# Side-chain swaps in a minibinder against a Trichophyton SSCRP protein

The target was the SSCRP protein from Trichophyton.

Target sequence: MRFFLASLLLAAAALVSADSGDKIGTLHTDRNCEPEGIDLFDNECTPNPGGSINLAVAGAVCYGFPDEACNEPTTTPDGVQFNNGCDSLDGLEGGDHFLKCFGGN

Starting binder sequence: QKKIKLSRRMRLLLMRIIMKVPKEQAKYINKAINSGYVSEEFLEELKKNFPEEYRELIELQKQ

All structures and binding effects described here were predicted from computer models of the interface, and none was measured.

## Val38Ala and Ser39Gln

The first mutant shortened Val38 and lengthened Ser39 in the binder's second strand. Neither had known contacts, because the starting design, the first incumbent, could not be placed reliably on the target. The pair was predicted to be tolerated, with little change. The placement remained uncertain, and the incumbent stayed.

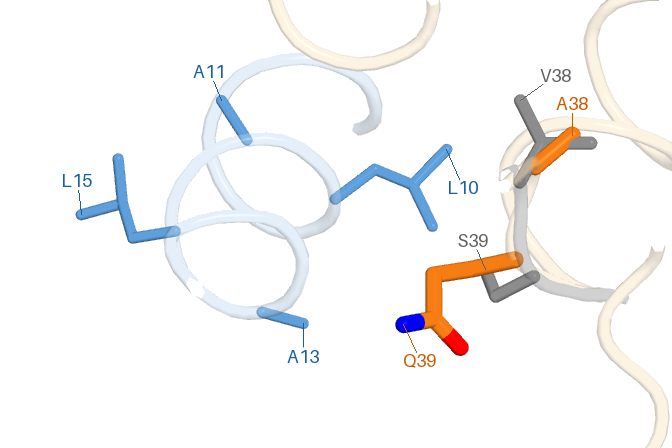
Val38Ala and Ser39Gln with target Leu10, Ala11, Ala13 and Leu15; in close-ups, old side chains are gray, new ones orange and target residues blue. Here and below, any dashes link polar atoms that lie close in one sampled model; some don't hold up in repeat predictions, and the text doesn't count them.

## Lys27Arg and Phe42Tyr

Lys27 in the binder's second helix became arginine, and Phe42 in the third gained a hydroxyl group. Neither had an established partner. The modelled interaction was essentially unchanged. These conservative swaps preserved charge and aromatic character, produced no dependable pose and were not kept.

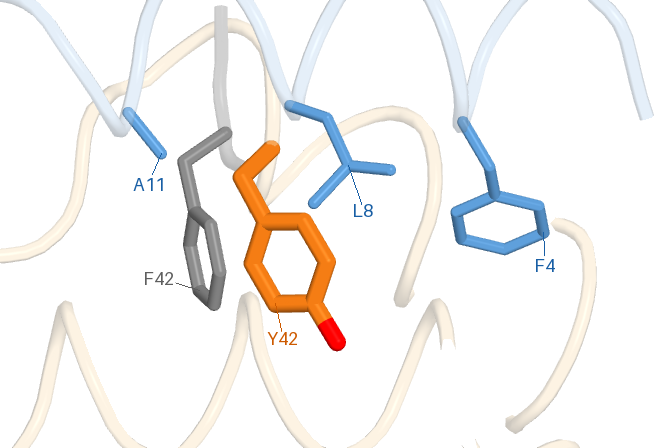
Phe42Tyr with target Phe4, Leu8 and Ala11.

## Leu12Phe and Met19Ala

In the binder's first helix, Leu12 was enlarged to phenylalanine and Met19 cut back to alanine, both at sites with unknown contacts. The mutant was predicted to bind more weakly and was discarded. Redistributing hydrophobic bulk may have spoiled the helix's fit, but there was no trustworthy pose to show it.

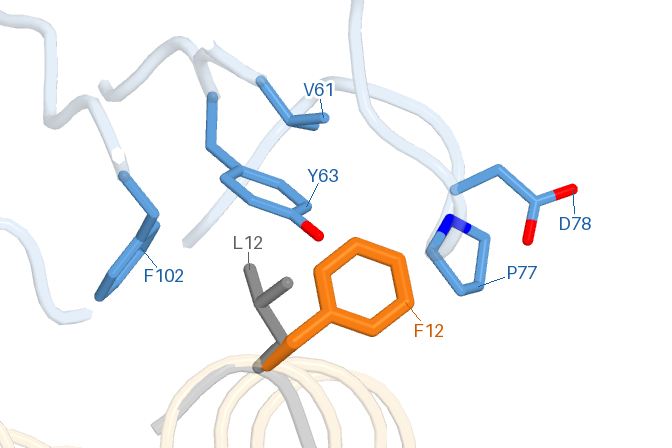
Leu12Phe with target Val61, Tyr63, Pro77, Asp78 and Phe102.

## Glu45Lys and Phe50Tyr

This mutant reversed the charge at Glu45 in the binder's third helix and made the loop residue Phe50 more polar. What either touched was uncertain. Both swaps together were predicted to be tolerated, without real gain. The binding mode was still unresolved, and the incumbent stood.

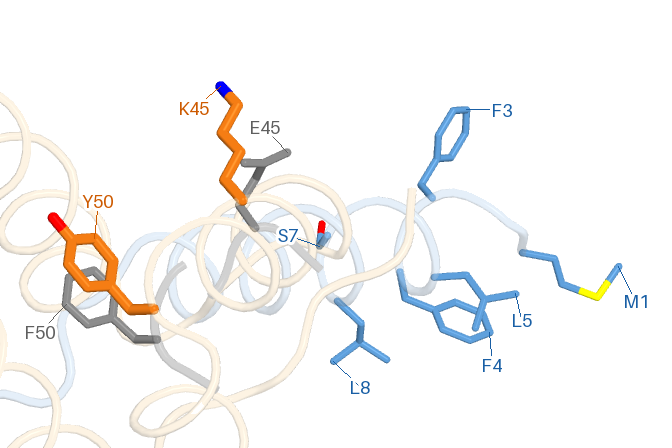
Glu45Lys and Phe50Tyr with target Met1, Phe3, Phe4, Leu5, Ser7 and Leu8.

## Gln25Ala and Ile29Phe

The binder's second helix lost the amide of Gln25 and gained an aromatic ring in place of Ile29, neither of which had assignable contacts. The modelled interaction got weaker, so the pair was dropped. No reliable interface emerged to explain the decline.

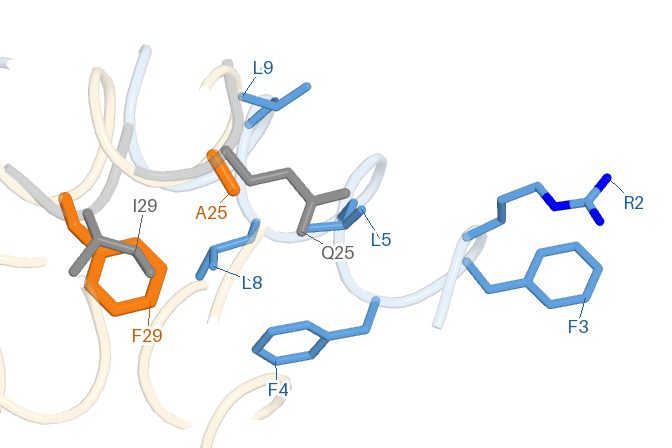
Gln25Ala and Ile29Phe with target Arg2, Phe3, Phe4, Leu5, Leu8 and Leu9.

## Ile29Phe and Ser35Gly

Ile29Phe was next paired with removal of the Ser35 side chain in the same binder helix, again with no known contacts. This combination was predicted to be damaging and was rejected. Its pose was also uncertain. The two declines cast suspicion on Phe29, although it was never tested alone and glycine can itself destabilize a helix.

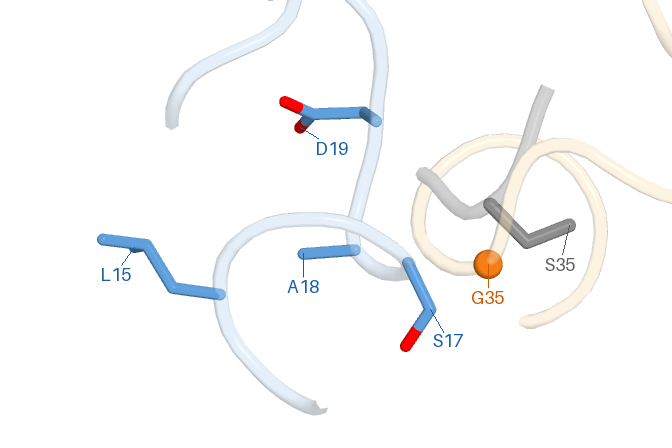
Ser35Gly with target Leu15, Ser17, Ala18 and Asp19.

## Lys20Phe and Asn49Pro

An aromatic ring replaced Lys20 in the binder's first helix, and proline replaced Asn49 in the third. The old residues had no defined partners. Predicted binding stayed about level. Although chemically drastic, the swaps left the placement unsettled and were not carried forward.

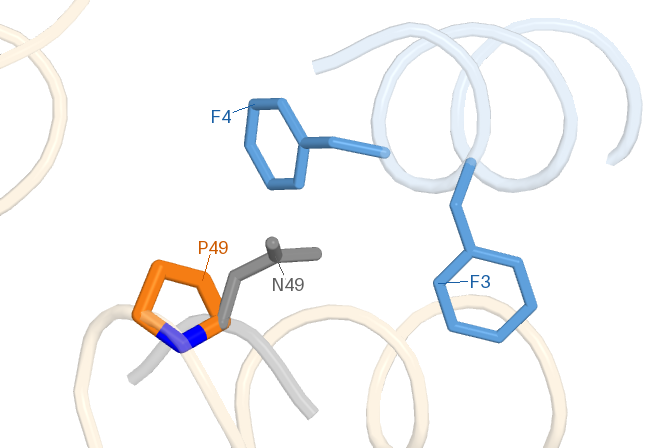
Asn49Pro with target Phe3 and Phe4.

## Arg11His and Ile17Val

Arg11 became the shorter, mostly uncharged histidine, and Ile17 lost a methyl group. Both lay in the binder's first helix, with contacts undetermined. Weaker binding was predicted, and the incumbent remained. Loss of positive charge may have contributed, but no credible pose supported that reading.

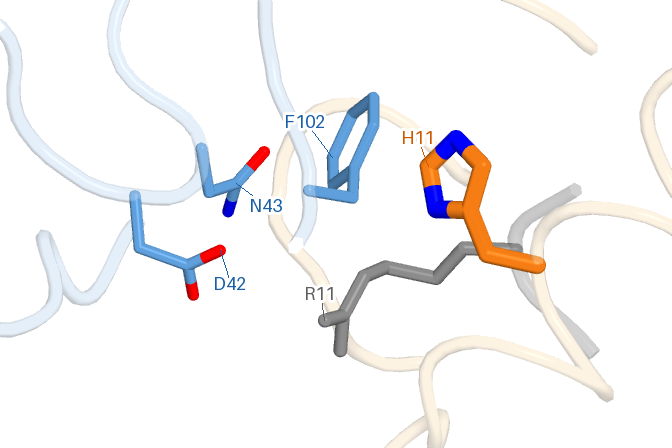
Arg11His with target Asp42, Asn43 and Phe102.

## Lys31Met and Leu46Asn

Lys31 in the binder's second helix became hydrophobic, while Leu46 in the third became polar. Neither had a known role at the interface. The exchange was predicted to be tolerated, making little difference. It gave no well-defined complex and was set aside.

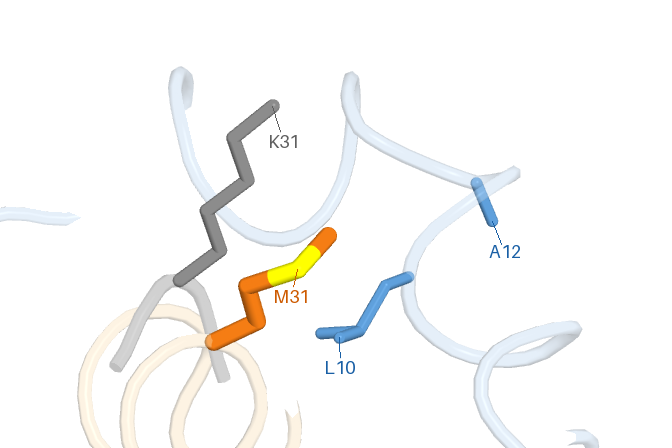
Lys31Met with target Leu10 and Ala12.

## Arg11Lys and Asn34Asp

Lysine replaced Arg11 in the binder's first helix, and Asn34 in the second gained a negative charge as aspartate. Neither old residue had assignable contacts. The mutant was predicted to bind far more tightly and became the incumbent.

A well-defined pose now appeared. Lys11 formed a salt bridge with target Asp19 and rested against target Asn43 and Phe102. Asp34 formed a salt bridge with target Lys100, and its backbone hydrogen-bonded to that of target Asp19. Complementary charges probably fixed the binder's position, though the two swaps' contributions could not be separated.

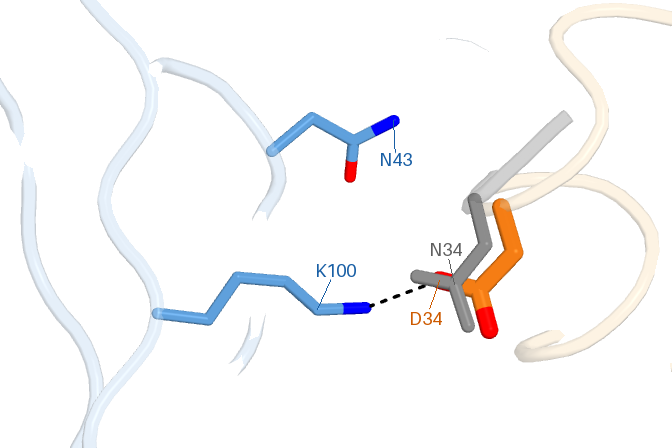
Asn34Asp with target Asn43 and Lys100.

## Met15Gln and Gly36Leu

Met15, in the binder's first helix, lay against target Tyr63, Phe65, Pro73 and Phe102, while the loop residue Gly36 only grazed target Asp19. They became glutamine and leucine, respectively. The modelled interaction got much weaker, and the mutant was discarded.

The defined pose was lost. A polar amide probably suited the aromatic patch less well than methionine's flexible, nonpolar chain. Leucine could also have crowded the loop or restricted its backbone, so either swap might have been responsible.

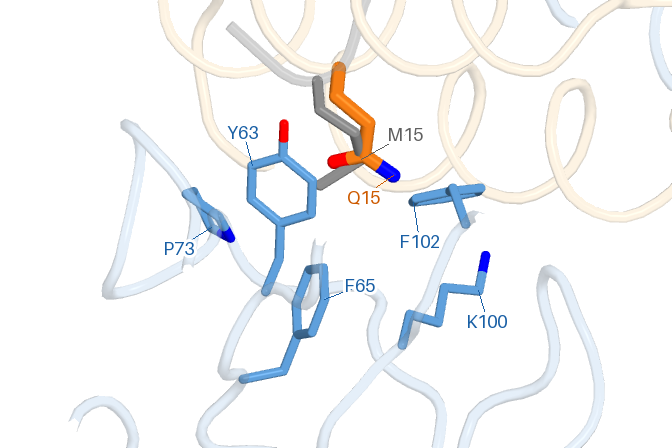
Met15Gln with target Tyr63, Phe65, Pro73, Lys100 and Phe102.

## Met19Val and Lys27Ala

Both swaps shortened binder side chains. Met19 in the first helix had touched target Pro73, Thr76 and Pro77, and Lys27 in the second had leaned on target Asn71. The pair was predicted to be advantageous and passed into the incumbent.

The pose shifted. Val19 met target Tyr63, Pro73 and Pro77, while Ala27 only brushed target Asn71. Elsewhere, binder Arg8 gained a hydrogen bond to the backbone of target Phe102, and binder Met15 lost contact with target Pro73. Smaller side chains may have let the helices settle differently, with valine retaining enough hydrophobic surface to fit against the rings.

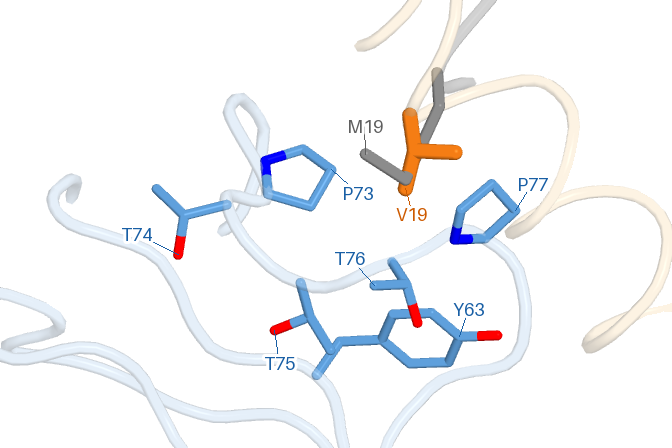
Met19Val with target Tyr63, Pro73, Thr74, Thr75, Thr76 and Pro77.

## Lys11Arg and Asp34Gly

Binder Lys11, which paired with target Asp19 and touched target Phe102, was returned to arginine. Binder Asp34, which paired with target Lys100 and bonded to the backbone of target Asp19, became glycine. These swaps were predicted to be severely damaging and were not kept.

Arg11 still touched target Phe102 but bridged to target Asp42 instead. Gly34 merely skimmed target Ala18 and Asn43, having lost both the salt bridge and the backbone bond. A new contact between binder Leu46 and target Phe3 did not compensate. The result suggested that the particular arrangement of charges around target Asp19 and Lys100 mattered.

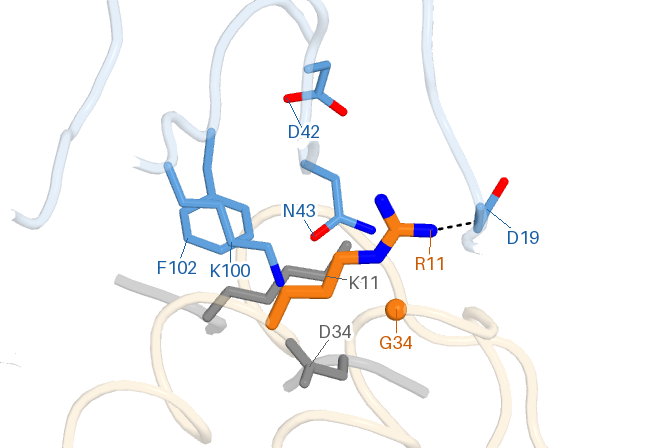
Lys11Arg and Asp34Gly with target Asp19, Asp42, Asn43, Lys100 and Phe102.

## Arg8Leu and Lys23Tyr

This mutant replaced basic binder residues with leucine and tyrosine. Arg8 in the first helix had lain along target Phe102 and Gly103, hydrogen-bonding to the Phe102 backbone, and Lys23 in the second had touched target Glu72. Much weaker binding was predicted, so the incumbent stayed.

The complex could no longer be modelled with confidence. Leucine's side chain cannot donate a hydrogen bond, and tyrosine removed a positive charge beside an acidic residue. Either loss could have contributed.

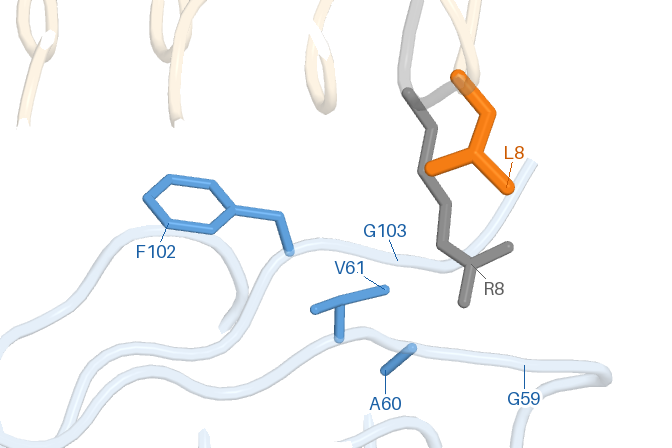
Arg8Leu with target Gly59, Ala60, Val61, Phe102 and Gly103.

## Ile18Met and Ser35Ala

Ile18 in the binder's first helix, which touched target Pro73, became methionine. Ser35 in the second, in marginal contact with target Val16, Ser17 and Asp19, became alanine. The modelled interaction got stronger, and this mutant took over as incumbent.

Met18 reached target Asn71 as well as Pro73, while Ala35 lightly touched target Ala18 and Asp19. Binder Gln25 gained contact with target Phe3, and binder Asp34 gained a hydrogen bond to target Ser17 involving the backbone, although binder Arg8 lost its bond to target Phe102. Methionine's reach and alanine's preference for helices were both plausible causes.

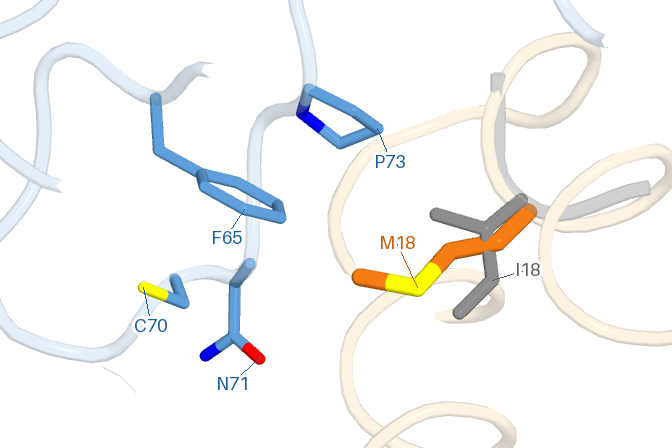
Ile18Met with target Phe65, Cys70, Asn71 and Pro73, the previous binder being superimposed on the mutant's pose.

## Arg8Lys and Lys31Arg

Both binder swaps conserved positive charge. Arg8 now formed a salt bridge with target Asp42, lay along target Phe102 and Gly103, and bonded to the Gly103 backbone. Lys31 only grazed target Leu10. The mutant was predicted to be tolerated, with binding about unchanged, and did not displace the incumbent.

Lys8 lacked the salt bridge but touched target Phe102, Gly103 and Asn105 and bonded to the backbone of target Gly104. Arg31 made no persistent contact, and binder Gln25 lost target Phe3. Either long, basic side chain seemed able to find a backbone partner from position 8.

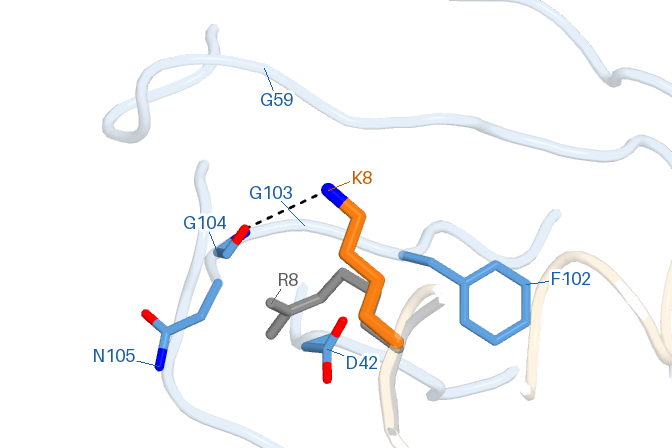
Arg8Lys with target Asp42, Gly59, Phe102, Gly103, Gly104 and Asn105.

## The final design

The best design carried Arg11Lys, Ile18Met, Met19Val, Lys27Ala, Asn34Asp and Ser35Ala. It had a confidently modelled interface and was predicted to bind far more tightly than the starting design.

Final binder sequence: QKKIKLSRRMKLLLMRIMVKVPKEQAAYINKAIDAGYVSEEFLEELKKNFPEEYRELIELQKQ

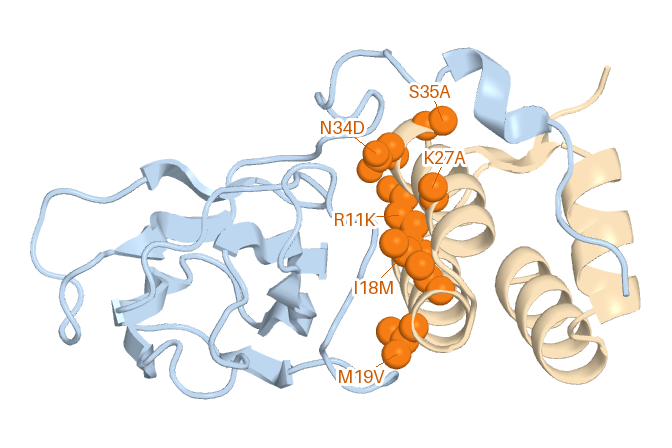
The whole final complex, with the target pale blue, the binder pale orange and side chains that differ from the start as orange spheres.

## What the target wants from a binder

Because the swaps came in pairs, preferences at single positions remained inferences. Above all, the predictions favored binder Lys11 and Asp34 together, facing target Asp19 and Lys100. Binder Asp34 also hydrogen-bonded along target residues 17 to 19. Position 8 appeared to need a long, basic hydrogen-bond donor near the target backbone following Phe102.

The favored hydrophobic face set binder Leu12 against target Val61 and Phe102, Met15 against target Tyr63, Phe65 and Phe102, and Met18 and Val19 around target Pro73. Alanine sufficed at binder positions 27 and 35. Binder Asn30, never varied, hydrogen-bonded to target Ala69, Cys70, Asn71 and Lys100, while binder Gln25, Tyr28 and Glu45 met target Phe4.

The predictions argued most strongly against dismantling the charge pairs, combining a polar residue at binder position 15 with bulk at 36, or removing the positive charges at 8 and 23 together. They also disfavored both mutants with phenylalanine at 29, though without a reliable pose to explain why.